Side-chain recognition between a nanobody and CheY

CheY, here from Pseudomonadota, is a response regulator of bacterial chemotaxis. The site in this case was a surface of helices, strands and loops where nonpolar side chains lay among several glutamates.

Target sequence: MYRLMIVDDSMIIRNRISRTTEEQFSVVCMAKNGKEAIDLCKKYQPDIVTIDLTMPEMDGIETIPKLLEVHPSVQILVVSALNDEATGLEALELGASGFLTKPFTENGLLKALNEIVEFIEEED

Starting nanobody sequence: QLQLVESGGGLVQAGGSMRLSCAASGSTRFYSSGWHRQAPGKQRELVAAIIVGSTVYDDSVKGRFTISRDNTKNTVYLQMNSLKVEDTAVYYCARYLYGRRGKTYWGQGTQVTVSS

Folding the sequences together gives this model.
Amino acid sequence: MYRLMIVDDSMIIRNRISRTTEEQFSVVCMAKNGKEAIDLCKKYQPDIVTIDLTMPEMDGIETIPKLLEVHPSVQILVVSALNDEATGLEALELGASGFLTKPFTENGLLKALNEIVEFIEEED
Amino acid sequence: QLQLVESGGGLVQAGGSMRLSCAASGSTRFYSSGWHRQAPGKQRELVAAIIVGSTVYDDSVKGRFTISRDNTKNTVYLQMNSLKVEDTAVYYCARYLYGRRGKTYWGQGTQVTVSS
């Protein structure tokens, strides 16, 4: 079972993602900001991270390259209320695997995560 | 080795339509794809991309351009409608790898010229 970390400053969103994903993924940690996300990513070494872009103190754009520094193989799905396609491509250029706009459907989230799993399994 | 071959460029009248194609040889494991363009004297800029969870368009092309893909042919398309002289550029196909800082593979480019 692939190991998931959830990063979002909203407890409601963290819990929704956790409930949506718990049958297919092991949620190994949750973070409420970028600083926590980096520390927990280093400690837990998750396969996949979902991350919100707009968080207090350190935003998600700034956090993405730092996650890759402490865990180079991590796959990052951005999940953000920002409906800014230019921001989504910036995240990809920094190393993210995808971008999902809030609000998201349960099926949309799972479909995005499963697509990332397919890439992990195709990488040798 | 992944190789990208663009086709479909050329000369078109303003207001016309054109469809670019980008065929990839090799593995199909790289699902994120995009089109960028570079006009003379300008930097390369994003036009459109398909990434996990999203399709992204530059504001200047929204409603006029459509990116799509056909995984059975390992091909990504850019349908360009209502073309303007300002759309004149070399168009580059891109494939984006996941993980380790978003490695990008580029095609050689195809010229699109829109005449008034």
């Amino acid at each position: 079972m692939y190991r998931l970390m959830i990063v979002d400053d909203s407890m409601i969103i963290r819990n929704r993602i956790s409930r949506t994903t718990e049958e297919q993924f092991s949620v190994v940690c949750m973070a409420k900001n970028g600083k926590e996300a980096i520390d927990l990513c280093k400690k837990y070494q998750p396969d996949i991270v979902t991350i919100d872009l707009t968080m207090p103190e350190m935003d998600g754009i700034e956090t993405i390259p730092k996650l890759l520094e402490v865990h180079p193989s991590v796959q990052i799905l951005v999940v953000s209320a920002l409906n800014d396609e230019a921001t989504g491509l910036e995240a990809l250029e920094l190393g993210a695997s995808g971008f999902l706009t809030k609000p998201f459907t349960e099926n949309g989230l799972l479909k995005a995560l499963n697509e990332i799993v397919e890439f992990i399994e195709e990488e040798d | 080795q992944l190789q990208l071959v663009e086709s479909g460029g050329g000369l078109v009248q303003a207001g016309g339509s054109m469809r670019l194609s980008c065929a990839a040889s090799g593995s199909t494991r790289f699902y994120s794809s995009g089109w960028h363009r570079q006009a003379p004297g300008k930097q390369r800029e994003l036009v459109a991309a398909i990434i996990v969870g999203s399709t992204v368009y530059d504001d200047s092309v929204k409603g006029r351009f459509t990116i799509s893909r056909d995984n059975t042919k390992n091909t990504v398309y850019l349908q360009m409608n209502s073309l303007k002289v300002e759309d004149t550029a070399v168009y580059y196909c891109a494939r984006y790898l996941y993980g380790r800082r978003g490695k990008t593979y580029w095609g050689q480019g195809t010229q699109v010229t829109v005449s008034s």

All structures and outcomes described here were computed, and none was measured. Residues are numbered sequentially along each chain, without an antibody numbering scheme. Every mutation was made in the binder, and each step started from the best design so far.

The first step was S32A in CDR1, where the serine grazed target S97 and F119. Predicted binding went down. The variant could not be placed reliably on the target, so no contact explained the loss, and the serine stayed.

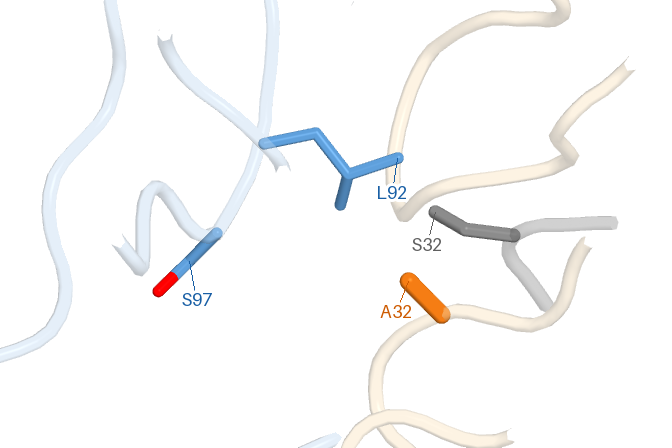
S32A is shown with the old side chain in gray, the new one in orange, and target L92 and S97 in blue. The close-ups each come from a single predicted structure, whose polar contacts are dashed; the text follows the consensus of the predictions, so the two can differ.

V52I and V56L came together in CDR2. V52 lay against target S97, G98, A112, E115 and I116, with a main-chain hydrogen bond to F99, while V56 touched target E85. Modelled affinity increased, and both mutations were kept. I52 preserved the backbone bond and most of the packing, and L56 extended to target G88 and L89. Slightly larger aliphatic groups probably covered the surface better, although neither could be credited alone.

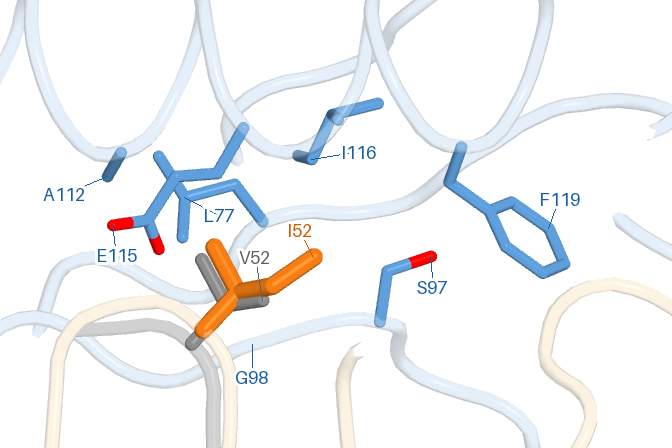
V52I is shown among target G98, A112, E115 and I116.

The next step combined R29N, I52H and G102S. R29 had rested on target E122, I52 beside target A112 and I116, and G102 at the edge of target E93. Against the best design so far, the set sharply lowered predicted affinity and was dropped. No dependable pose emerged. A polar ring may have suited position 52 poorly, but the other mutations could also have contributed.

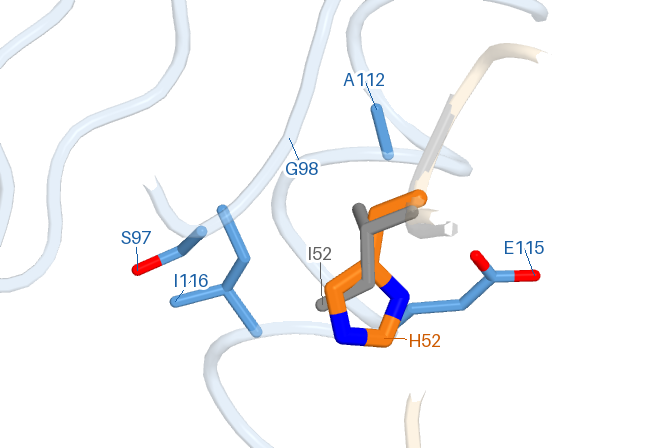
I52H is shown with target S97, G98, A112, E115 and I116.

I51Q and I52P replaced adjacent isoleucines, one touching target L92 and G98, the other bonded to the backbone of target F99. Computed binding fell steeply, with no reliable pose, and both isoleucines stayed. Glutamine adds polarity, and proline lacks a backbone amide hydrogen, so either could have disrupted this segment's fit.

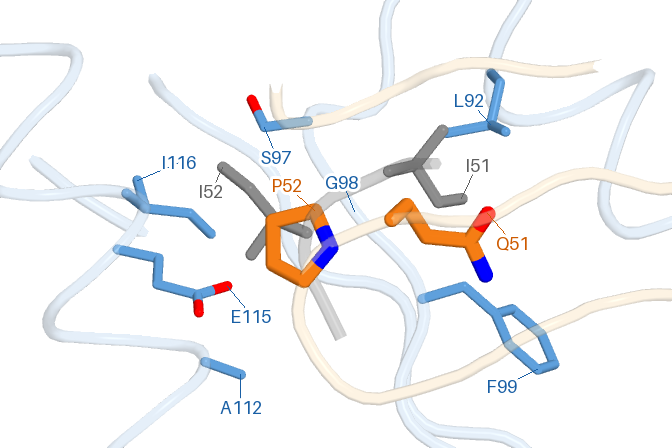
I51Q and I52P are shown near target L92, G98, F99 and I116.

Y31R, S32A and Y98Q followed. Y31 had contacted target E118, F119 and E122, S32 had brushed target S97, and Y98 in CDR3 had covered target L92, A96 and S97. Predicted affinity increased, and all three were carried forward. In a shifted pose, R31 hydrogen-bonded to the backbone of target L92 and A96, A32 met target L92, and Q98 bonded to target Q75 while touching F119. The two loops had roughly traded partners, which may explain why S32A, unfavorable alone, was accommodated here.

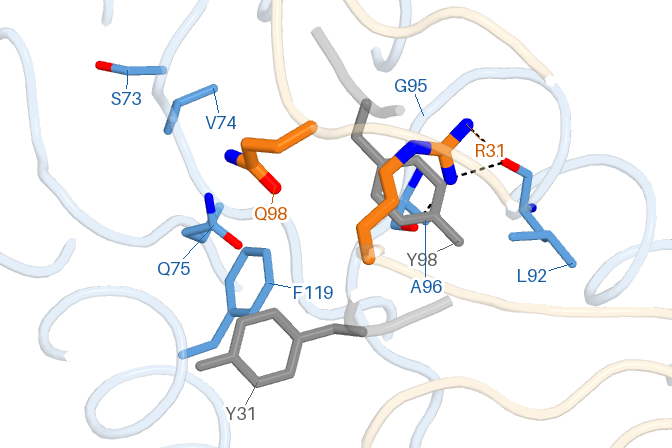
Y31R and Y98Q are shown with target Q75, L92, A96 and F119, the old binder overlaid on the new pose.

R100I replaced a CDR3 arginine that only skimmed target P72. It lowered expected affinity and was not kept. I100 reached target E93, but binder R31 lost its bond to target A96 and turned to Q75 and E123, while binder Q98 left target F119. A nonpolar group beside a glutamate was probably poor compensation.

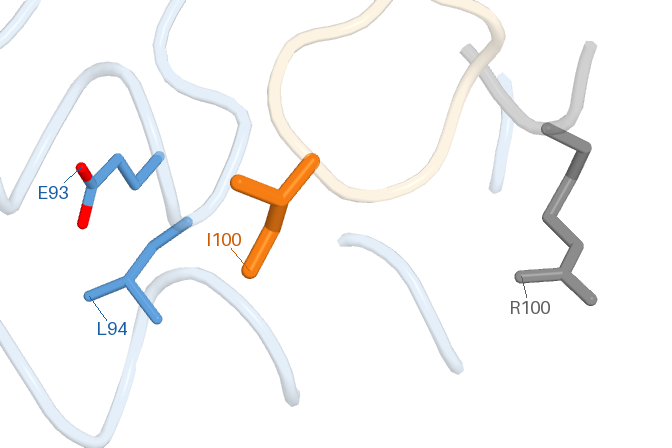
R100I is shown with target E93 and L94, the old binder overlaid on the new pose.

S54G removed a CDR2 side chain that leaned on target F99. Predicted binding went up, and the glycine was retained. It made no consistent target contact, so contacts did not explain the gain. Glycine may have eased the turn of the loop.

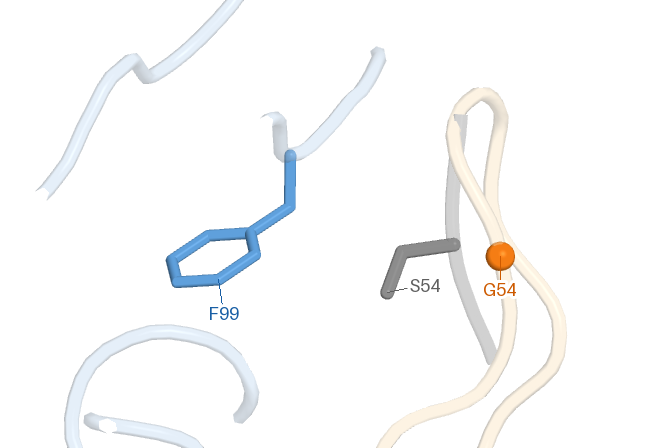
S54G is shown beside target F99.

G53A added a methyl group where glycine had lightly touched target F99 and E115. Modelled affinity decreased, and G53 stayed. A53 made backbone bonds to target S97 and F99 and touched A112, but binder R31, L46 and I52 lost contacts, and binder D58 approached the like-charged target E85. The local gains apparently cost more elsewhere.

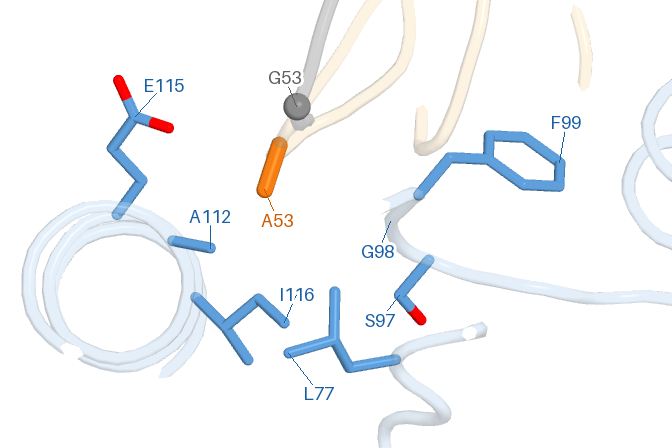
G53A is shown among target S97, F99, A112 and E115.

L56F altered the leucine spanning target E85, G88, L89 and F99. Relative to the best design so far, it lowered predicted affinity and was set aside. The ring kept the other partners but missed target L89, suggesting that a branched aliphatic chain followed this helix more closely.

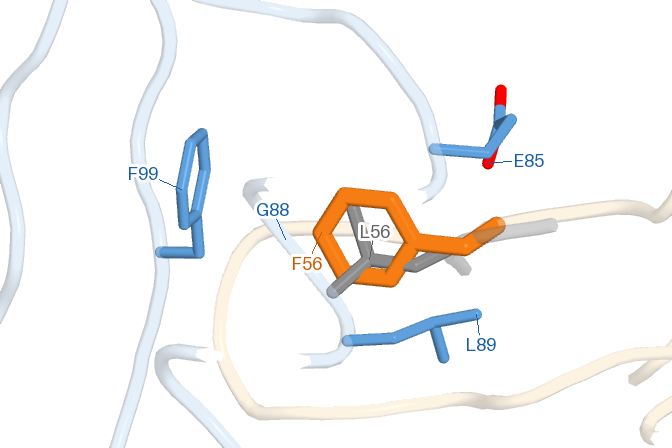
L56F is shown against target E85, G88, L89 and F99.

I51Y changed the residue seated on target L92, S97 and G98. Computed binding dropped greatly, and isoleucine remained. Y51 touched target L92, G98 and F99, but binder A32 parted from target L92 and binder I52 from target G98. The ring was probably too bulky to fit without displacing its neighbors.

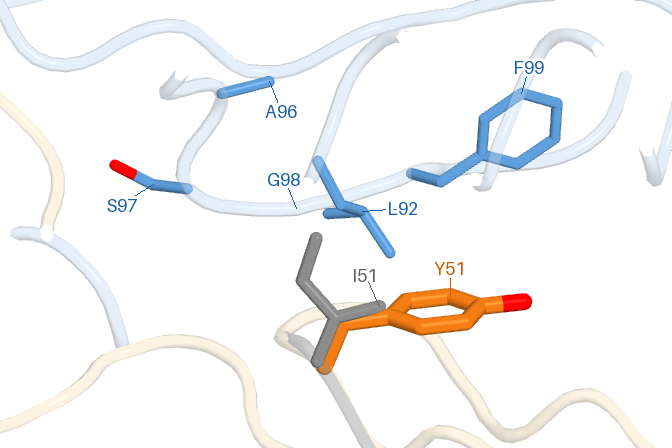
I51Y is shown with target L92, S97, G98 and F99.

I51L, I52V and L56V together varied the aliphatic residues lying on target L92, I116 and L89, respectively. Predicted affinity roughly matched that of the best design so far, which was retained. L51 touched target A91 and S97 through F99, V52 made backbone bonds to target S97 and F99, and V56 reached only target G88. Either each mutation was tolerated, or gains offset losses.

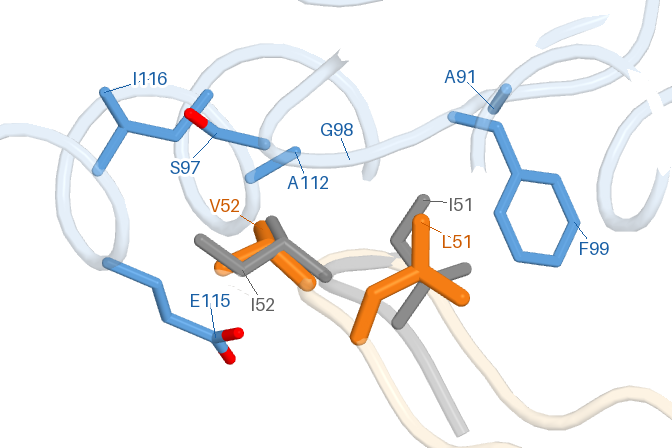
I51L and I52V are shown with target A91, S97, F99 and I116.

A49Q lengthened a CDR2 residue in marginal contact with target L89 and L92. It greatly lowered expected affinity and was discarded. Glutamine still made only glancing contact, while the pose shifted and binder L56 lost target E85 and L89. There seemed to be little room for a larger polar group beside the target's leucines.

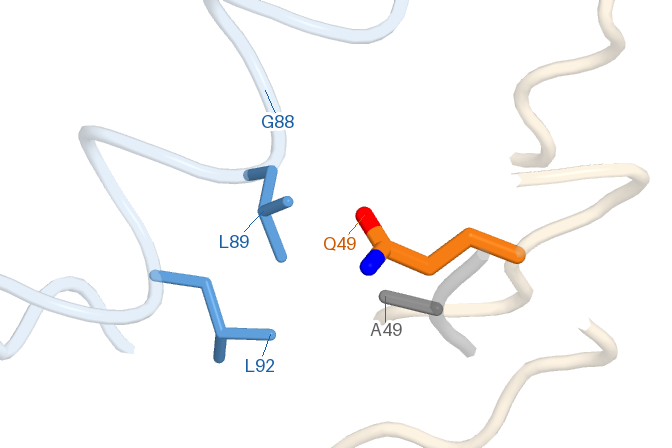
A49Q is shown near target G88, L89 and L92.

L56Y was paired with Q98M. The leucine had spanned target E85, G88, L89 and F99, and the glutamine had touched target Q75. Predicted binding went far down, and neither mutation was kept. Y56 retained only target L89, while M98 moved to target L92, G95 and A96. The result agreed with a poor fit for rings at position 56, although methionine's share was unresolved.

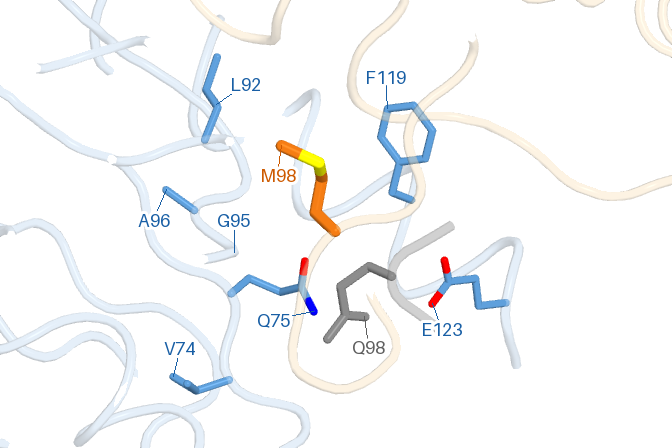
Q98M is shown with target Q75, L92, G95 and A96.

R29Q, R31A and I52Q came next. R29 had formed a salt bridge with target E122, R31 by then lay on target S97 and F119, and I52 on target G98, A112, E115 and I116. Modelled affinity decreased sharply, no trustworthy pose was found, and the set was dropped. Lost positive charge near an acidic surface and added polarity at position 52 were both plausible causes.

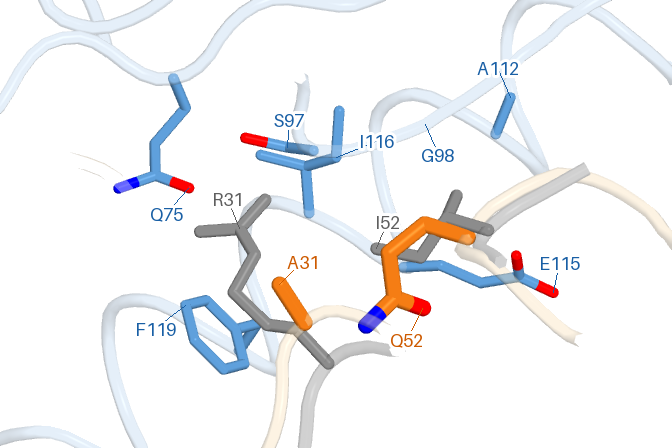
R31A and I52Q are shown with target S97, A112, I116 and F119.

F30M replaced a CDR1 ring that only brushed target F119. It lowered predicted affinity, and phenylalanine stayed. Methionine made the same faint contact, so the interface offered no explanation.

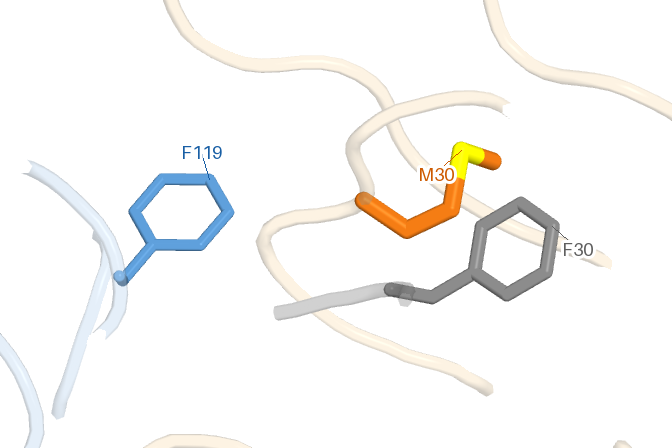
F30M is shown beside target F119.

F30M was then combined with A49D, at positions lightly touching target F119 and target L89 and L92, respectively. Computed binding fell steeply, and the pair was rejected. The pose shifted, M30 had no stable partner, and D49 merely grazed target L89. Since F30M alone had cost less, a carboxylate beside the target's leucines probably added to the loss.

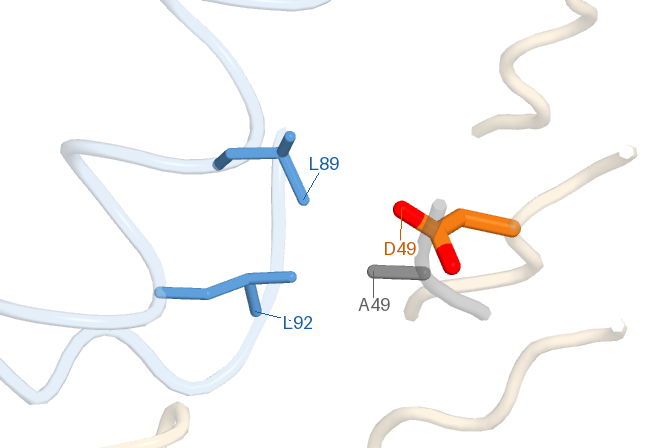
A49D is shown near target L89 and L92.

The best design overall carried Y31R, S32A, V52I, S54G, V56L and Y98Q. It was predicted to bind far better than the starting nanobody, with moderate confidence in the modelled interface.

Final sequence: QLQLVESGGGLVQAGGSMRLSCAASGSTRFRASGWHRQAPGKQRELVAAIIIGGTLYDDSVKGRFTISRDNTKNTVYLQMNSLKVEDTAVYYCARYLQGRRGKTYWGQGTQVTVSS

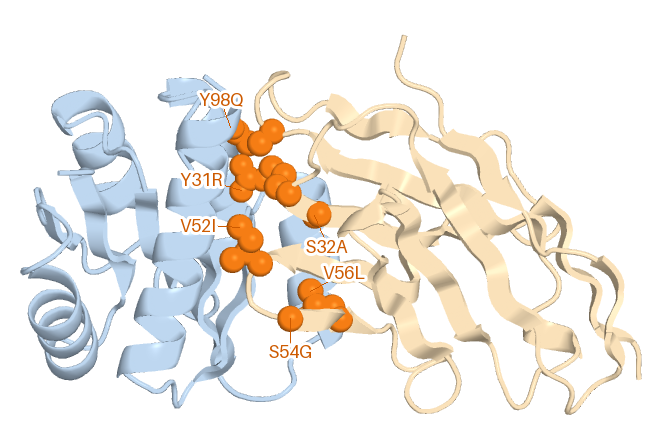
The final complex is shown with the target in pale blue, the binder in pale orange, and side chains that differ from the start as orange spheres.

The predictions favored a binder with medium-sized aliphatic side chains in CDR2: I51 on target L92, S97 and G98, I52 against target A112 and I116 with its backbone bonded to F99, and L56 along target E85, G88 and L89. Around these they favored small residues, alanine at 49 and glycine at 53 and 54. Binder R29 and K62 supplied salt bridges to target E122 and E85, while binder R31, A32 and Q98 were favored as a group, with F30 and R100 left in place. The predictions argued against aromatic rings at binder positions 51 and 56 and larger polar or charged groups at 49. They also disfavored polar residues or proline at 52, though those were tried only alongside other mutations.